Mutating a nanobody against a zinc ribbon protein

A binder for this site on the putative zinc ribbon domain-containing protein from Lactobacillales faces a mixed chemical problem. The helices and loops present nonpolar side chains beside charges and amides, and covering a polar group costs it its bonds to water.

Target sequence: MAQKVFCQSCGMPLQNKADFGTNKDGSFSTEYCSYCYLNGEFVDPNATVASMIAVGEKGIEQNPQMGKITKFFLKKMYPMQVKNLKRWK

Starting nanobody: QVQLQESGGGLVQAGGSLRLSCTTSGFSEFPRYISWFRQAPGEEREFVGAISLRTDSADYADSVEGRFTISRDNAKNTFYLQMNSLKTEDTAVYYCARNDGFLGGDYTPESYDVWGQGTQVTVSS

Backbone model:
């Protein structure tokens, strides 16, 4: 049974090599995705939990593989999921 | 609307090399990767490799690792699949595809909604 790992900044699932962000030494992050974390630094170090939620909600809206019902449900839950991630507590 | 176009397929001898191109008309706001798939007659589409649009790191199927390389032309929205040491089992229609999904997607064909038309690669012995 595989466990899912999620970006601790934006909540994106980390499944494939291309999903992971990078540390300063070039290794893959174990906690953050490539949208959020590169070269050992957050891409937007001044982001707030609110701005991260707004970015993620836009990404959910624009996801071409997600149906309307899934988008609605996920957008309702997403703010609470983000607030509980390590970056924002 | 994003479109993908492959080119560069053809007939090549085993042990030879071929470079495929994939040109995109653009990206959405949350692009994840450009990927190559292939499909031999009577088989399902098989993942070949992906390049991250964020880091340019690439991931490859075990069957092609060490022989195939994915790269991009930063100026032209063009992605390449360099295929070296070709084998007859590499014969297939090759597709490029884009995964653009925030909070979803893996390397299965169902995770991709933008596909090129495909280009035939035939490896003769």
């Amino acid at each position: 049974m595989a466990q899912k790992v999620f970006c601790q900044s934006c909540g994106m699932p980390l499944q494939n090599k291309a999903d992971f962000g990078t540390n300063k030494d070039g290794s893959f992050s174990t906690e953050y995705c490539s949208y959020c974390y590169l070269n050992g630094e957050f891409v937007d170090p001044n982001a707030t939990v609110a701005s991260m939620i707004a970015v993620g909600e836009k990404g959910i809206e624009q996801n071409p593989q997600m149906g309307k019902i899934t988008k609605f449900f996920l957008k309702k839950m997403y703010p609470m999921q983000v607030k509980n991630l390590k970056r924002w507590k | 609307q994003v479109q993908l176009q492959e080119s560069g397929g053809g007939l090549v001898q085993a042990g030879g090399s071929l470079r495929l191109s994939c040109t995109t008309s653009g990206f959405s706001e949350f692009p994840r990767y450009i990927s190559w798939f292939r499909q031999a007659p009577g088989e399902e589409r098989e993942f070949v490799g992906a390049i991250s649009l964020r880091t340019d790191s690439a991931d490859y199927a075990d069957s092609v690792e060490g022989r195939f390389t994915i790269s991009r032309d930063n100026a032209k929205n063009t992605f390449y699949l360099q295929m070296n040491s070709l084998k007859t089992e590499d014969t297939a229609v090759y597709y490029c595809a884009r995964n653009d999904g925030f909070l979803g997607g893996d390397y299965t064909p169902e995770s991709y909604d933008v596909w090129g038309q495909g280009t035939q690669v035939t490896v003769s012995s």

Residues are numbered sequentially along each chain, without an antibody numbering scheme. All structures and binding changes here are computed, and none is confirmed by measurement.

1. Does the variant with Phe30 to His and Phe102 to Ile bind more tightly or more loosely than the starting nanobody? More loosely, by prediction. Originally, Phe30 in CDR1 rests against target Tyr35, Val55, Lys58 and Gly59, while Phe102 in CDR3 covers target Cys10, Gly56 and Gly59. Glycines leave a helix face open, which probably suits flat, nonpolar rings. The variant cannot be placed reliably, and neither mutation can be blamed alone.

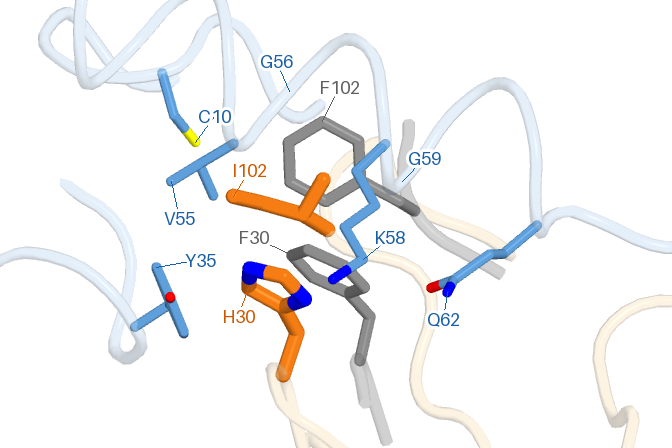
Phe30 to His and Phe102 to Ile near target Cys10, Tyr35 and Gly59, with old side chains gray, new ones orange and target residues blue. Dashes in these pictures mark polar contacts in a single prediction; the text goes by what most predictions agree on, which may be fewer bonds.

2. Claim: the variant with Thr55 to Ser and Asp113 to Asn binds about as well as the starting nanobody. True or false? False; it is predicted to bind better. In CDR2, Ser55 grazes target Ala18 and Thr22 as well as Ser34 and Leu38. In CDR3, Asn113 keeps the contact with target Pro64 while shedding a charge. Either could help, and both are carried forward in the running best.

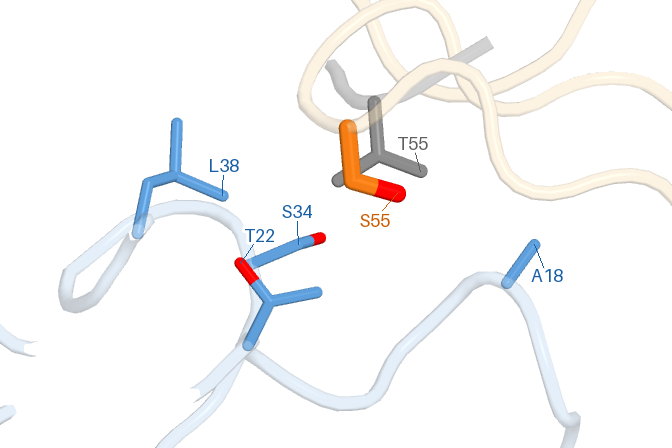
Thr55 to Ser near target Ala18, Thr22, Ser34 and Leu38.

3. Judge the Tyr107 to Val variant: does binding drop? Yes, predicted binding drops sharply. The CDR3 tyrosine lies against target Asn16, whereas the variant has no dependable bound arrangement. A short, branched valine probably cannot replace the broad face that a ring offers an amide.

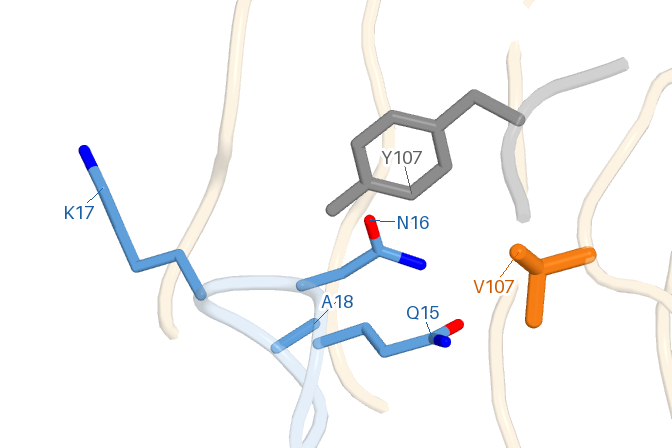
Tyr107 to Val, laid onto the earlier design's pose, near target Gln15, Asn16 and Lys17.

4. Does the Tyr33 to Phe variant show enhanced affinity over the running best? No, computed affinity is comparable. Removing this CDR1 hydroxyl loses hydrogen bonds to target Asn16 and Asp19, but the ring still meets target Ala18. Those bonds may only just repay the cost of displacing water. Tyr33 stays.

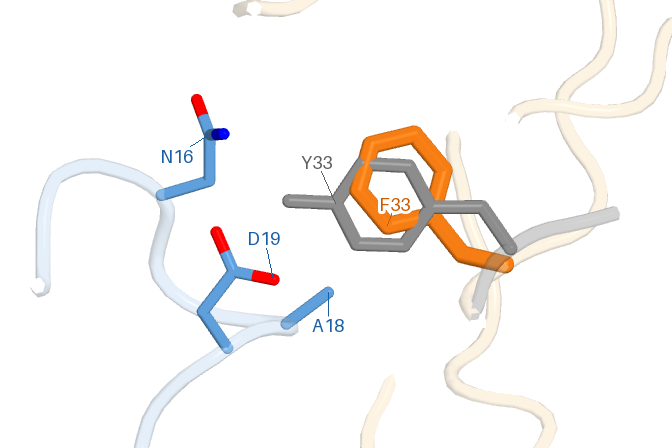
Tyr33 to Phe near target Asn16, Ala18 and Asp19.

5. Do Ser57 to Asp and Tyr107 to Trp together tighten or loosen binding? They loosen it in the model. Binder position 57 still meets target Phe28, and position 107 target Asn16. Despite new contacts elsewhere, binder Glu29 loses its hydrogen bond to target Gln62. A carboxylate beside a nonpolar ring may be costly, or tryptophan may fit awkwardly.

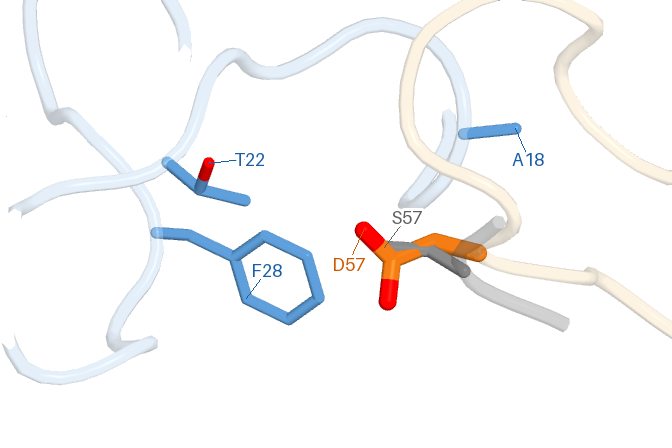
Ser57 to Asp near target Ala18, Thr22 and Phe28.

6. Claim: the Gly105 to Ser variant and the running best bind about equally. True or false? False; the variant is expected to bind worse. The backbone of this CDR3 glycine hydrogen-bonds to target Asn16, while serine only brushes target Gln15 and Asn16. Adding a side chain may disfavor the loop shape that the bond requires.

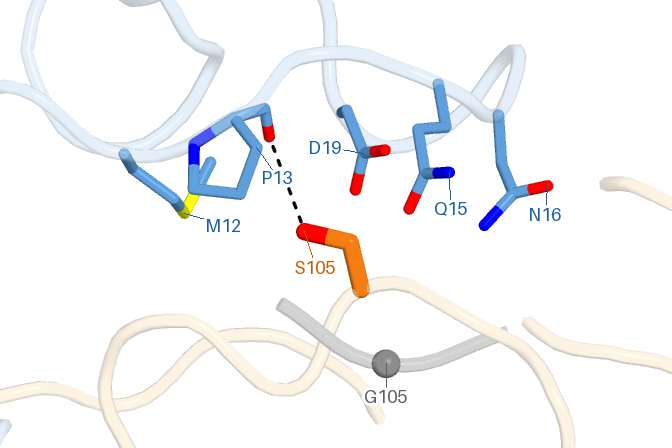
Gly105 to Ser near target Pro13, Gln15 and Asn16.

7. Judge the variant with Phe30 to Gly and Ser52 to Tyr: does binding drop? Yes, modelled binding drops, and the docking becomes uncertain. Glycine removes the ring that meets target Tyr35, Lys58 and Gly59, while tyrosine may crowd target Ala18, where the small CDR2 serine fits. Either could account for the loss.

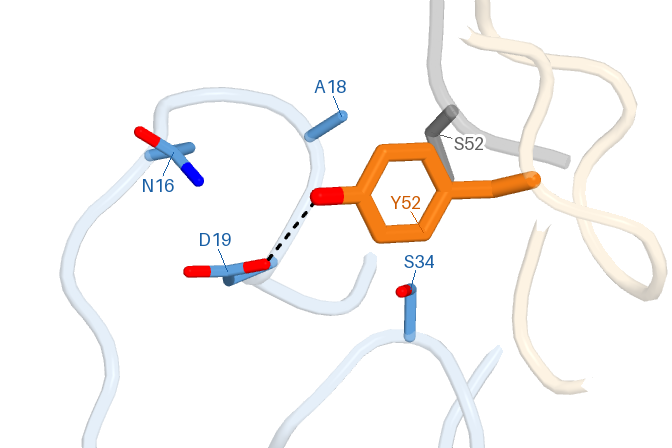
Ser52 to Tyr near target Asn16, Ala18 and Ser34.

8. Does the Gly104 to Asp variant show enhanced affinity? No, predicted affinity is comparable, so Gly104 stays. The CDR3 glycine skims target Met12 and Pro13, and aspartate skims target Pro13, Asn63, Gln65 and Met66. There seems to be room for a side chain, with the charge perhaps remaining in water.

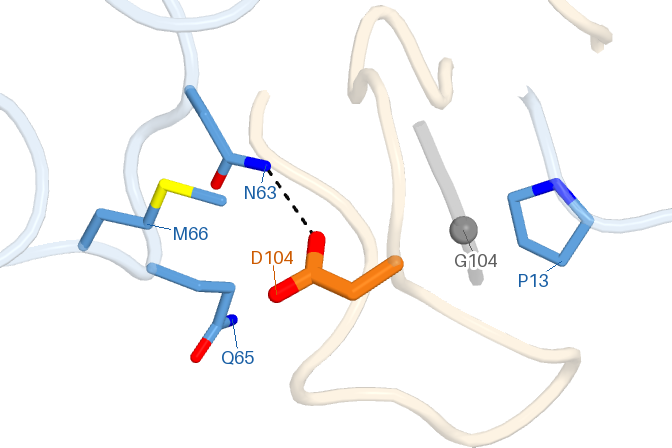
Gly104 to Asp near target Pro13, Asn63, Gln65 and Met66.

9. With Phe30 to Asn and Phe102 to Arg, does the nanobody bind more tightly or more loosely? More loosely, the prediction says, with no trustworthy placement. Both rings of the running best lie against target Tyr35 and Gly59. An amide and a charged group probably lose more by leaving water than this patch returns, though their separate effects are unknown.

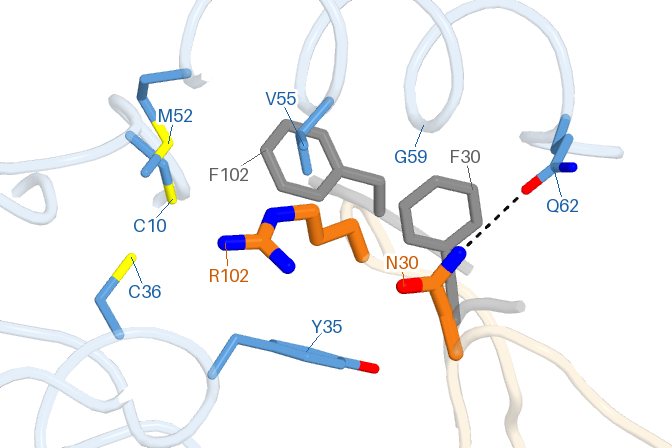
Phe30 to Asn and Phe102 to Arg near target Cys10, Tyr35, Val55 and Gly59.

10. Claim: the Glu29 to Ile variant binds about as well as the running best. True or false? False; its computed binding is worse. The CDR1 glutamate forms a salt bridge with target Lys58 and a hydrogen bond with target Gln62. Isoleucine merely leans on the latter, and binder Phe30 loses contact with target Lys58 and Gly59. The charge pair may help seat the neighboring ring.

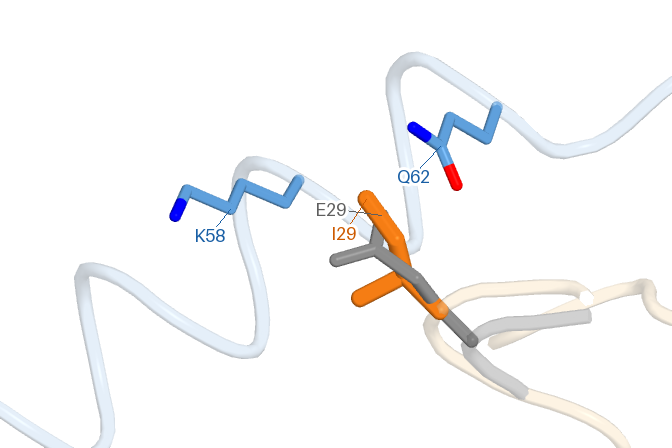
Glu29 to Ile near target Lys58 and Gln62.

11. Judge the variant with Phe30 to Ile and Tyr33 to Arg: does binding drop? Yes, it is predicted to drop. Isoleucine is nonpolar but lacks the flat ring that meets target Tyr35. Arginine could in principle pair with target Asp19, a partner of binder Tyr33, but the modelled complex is too uncertain to show such a pair or assign blame.

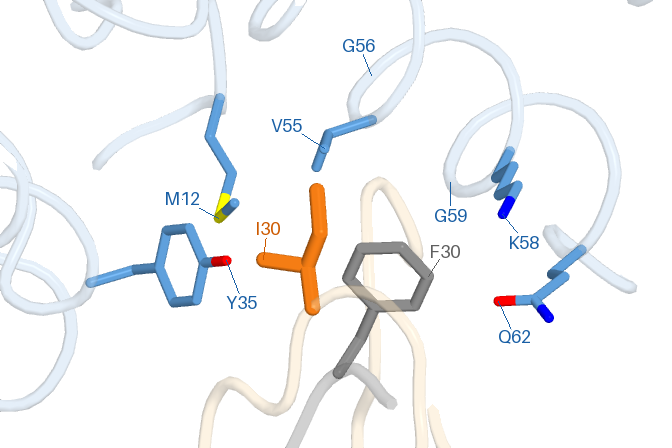
Phe30 to Ile near target Tyr35, Val55, Lys58 and Gly59.

12. Does the Phe30 to Thr variant show enhanced affinity? No, expected affinity is diminished, and no clear binding geometry emerges. This mutation isolates binder position 30: threonine probably cannot span target Tyr35, Lys58 and Gly59 as phenylalanine does. That reading fits the paired variants carrying His, Gly, Asn or Ile here.

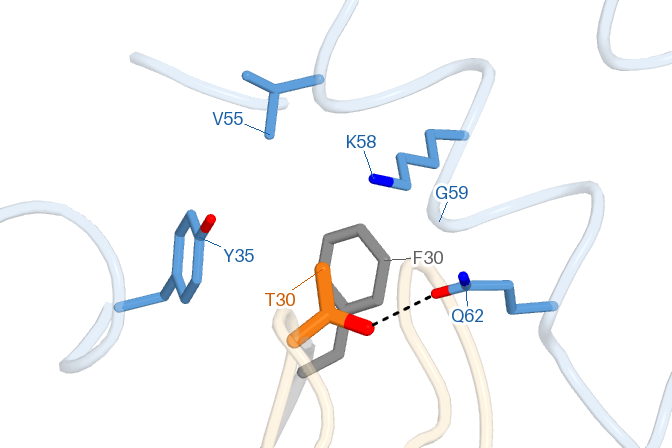
Phe30 to Thr near target Tyr35, Lys58 and Gly59.

13. Do Arg54 to Glu and Asp106 to Tyr make binding tighter or looser? Far looser, by prediction. Arg54 in CDR2 lies along target Ser34 and Tyr35, hydrogen-bonding to the serine, while Asp106 in CDR3 hardly reaches target Asn16. Glutamate might be repelled by nearby target Asp19, or the new tyrosine might crowd its loop. Without a reliable structure, the cause stays open.

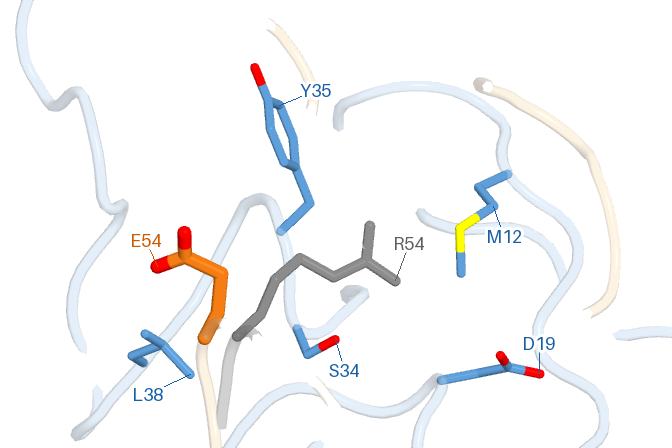
Arg54 to Glu near target Asp19, Ser34 and Tyr35.

14. Claim: Arg54 to Phe with Tyr107 to Asn leaves binding about equal. True or false? False; modelled binding is worse. Binder Phe54 still covers target Ser34 and Tyr35 but loses the hydrogen bond, and binder Asn107 trades ring packing for a hydrogen bond to target Asn16. The new contacts apparently do not make up for the old.

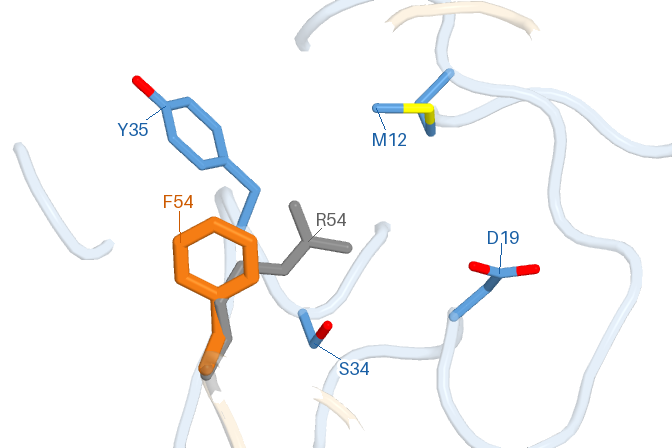
Arg54 to Phe near target Met12, Ser34 and Tyr35.

15. Judge the Arg32 to Leu variant: does binding drop? Yes, computed binding drops. This CDR1 position exchanges a salt bridge to target Asp19 for nonpolar contact with target Met12, and binder Glu29 loses its hydrogen bond to target Gln62. Pairing the aspartate seems worth more than the added packing.

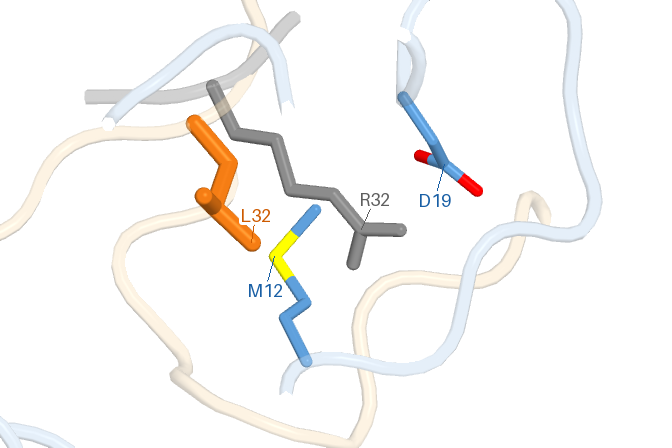
Arg32 to Leu near target Met12 and Asp19.

16. Does the Ser57 to Val variant show enhanced affinity? Yes, predicted affinity is enhanced, and it becomes the running best. Valine keeps the CDR2 contact with target Phe28 and reaches target Lys17, whose backbone gains a hydrogen bond from binder Asp59. Its methyl groups plausibly suit the ring and the lysine's hydrocarbon stem better than serine or aspartate does.

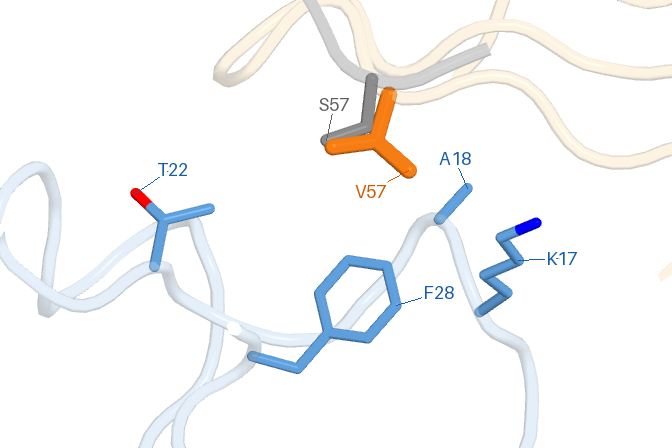
Ser57 to Val near target Lys17 and Phe28.

17. Does the variant with Ser111 to Gly and Tyr112 to Phe bind more tightly or more loosely than the running best? More loosely, in the model. Both CDR3 residues start in glancing contact with target Gln65, which Gly111 keeps and Phe112 loses. Such small contact changes do not explain the result.

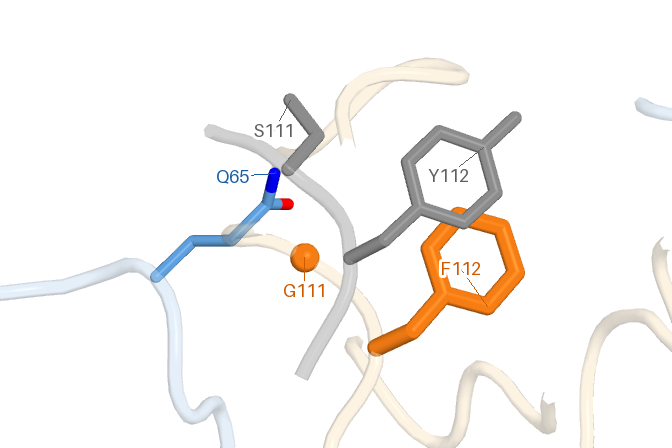
Ser111 to Gly and Tyr112 to Phe near target Gln65.

18. Claim: the variant with Pro31 to Gly and Gly104 to Ala binds about as well as the running best. True or false? False; it is predicted to bind far better, and both mutations are kept. Binder Pro31 has no lasting contact, whereas Gly31 brushes target Tyr35. That tyrosine gains a hydrogen bond from the backbone of binder Phe30 and packing from binder Arg32, though it loses a bond to binder Arg54. Position 104 shifts its light contact from target Pro13 to Asn63, Gln65 and Met66. Glycine may let CDR1 settle closer and alanine may steady CDR3, but neither is tested alone.

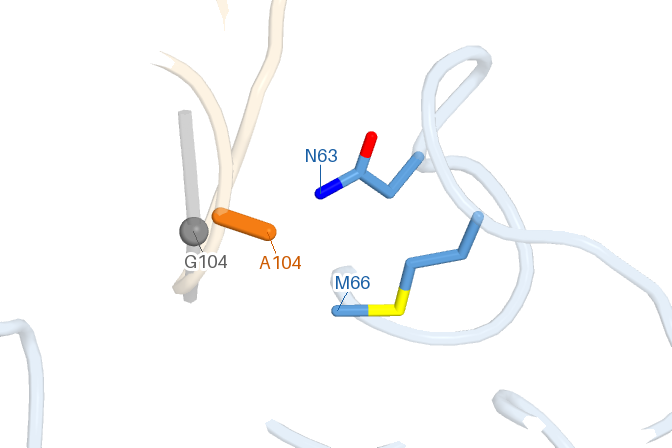
Gly104 to Ala near target Asn63 and Met66.

The best design overall carries Pro31 to Gly, Thr55 to Ser, Ser57 to Val, Gly104 to Ala and Asp113 to Asn. It is predicted to bind far better than the start, with a confidently modelled interface.

Final sequence: QVQLQESGGGLVQAGGSLRLSCTTSGFSEFGRYISWFRQAPGEEREFVGAISLRSDVADYADSVEGRFTISRDNAKNTFYLQMNSLKTEDTAVYYCARNDGFLAGDYTPESYNVWGQGTQVTVSS

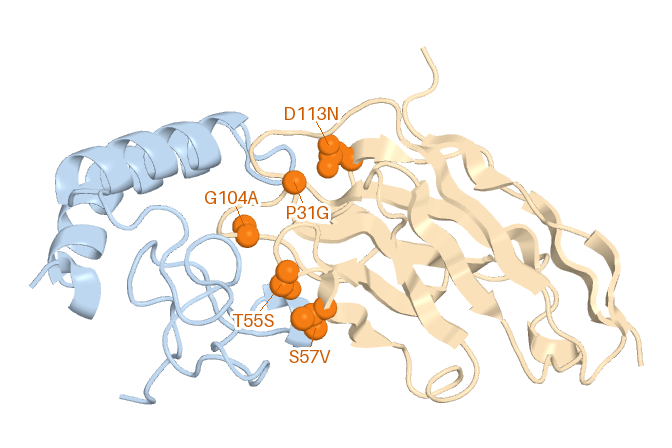
The final complex, with the target pale blue, the binder pale orange and side chains that differ from the start as orange spheres.

The predictions favor a binder with a nonpolar center: Phe30 and Phe102 against target Tyr35 and the helix around Gly59. Leu103, never varied, sits beside them on target Met12, Ile60 and Tyr78. Around that center they favor complementary charges, with binder Glu29 facing target Lys58 and binder Arg32 facing target Asp19. They also favor Tyr107 and Gly105 beside target Asn16, and a small nonpolar residue at position 57 against target Lys17 and Phe28.

Support for binder Gly31, Ser52, Arg54, Ser55, Phe102, Ala104 and Asn113 comes only from paired mutations, while position 33 accepts either tyrosine or phenylalanine. The changes to avoid, by these predictions, are replacing the ring at 30 or 107 with a smaller side chain, putting serine at 105, and trading either salt bridge for a nonpolar contact.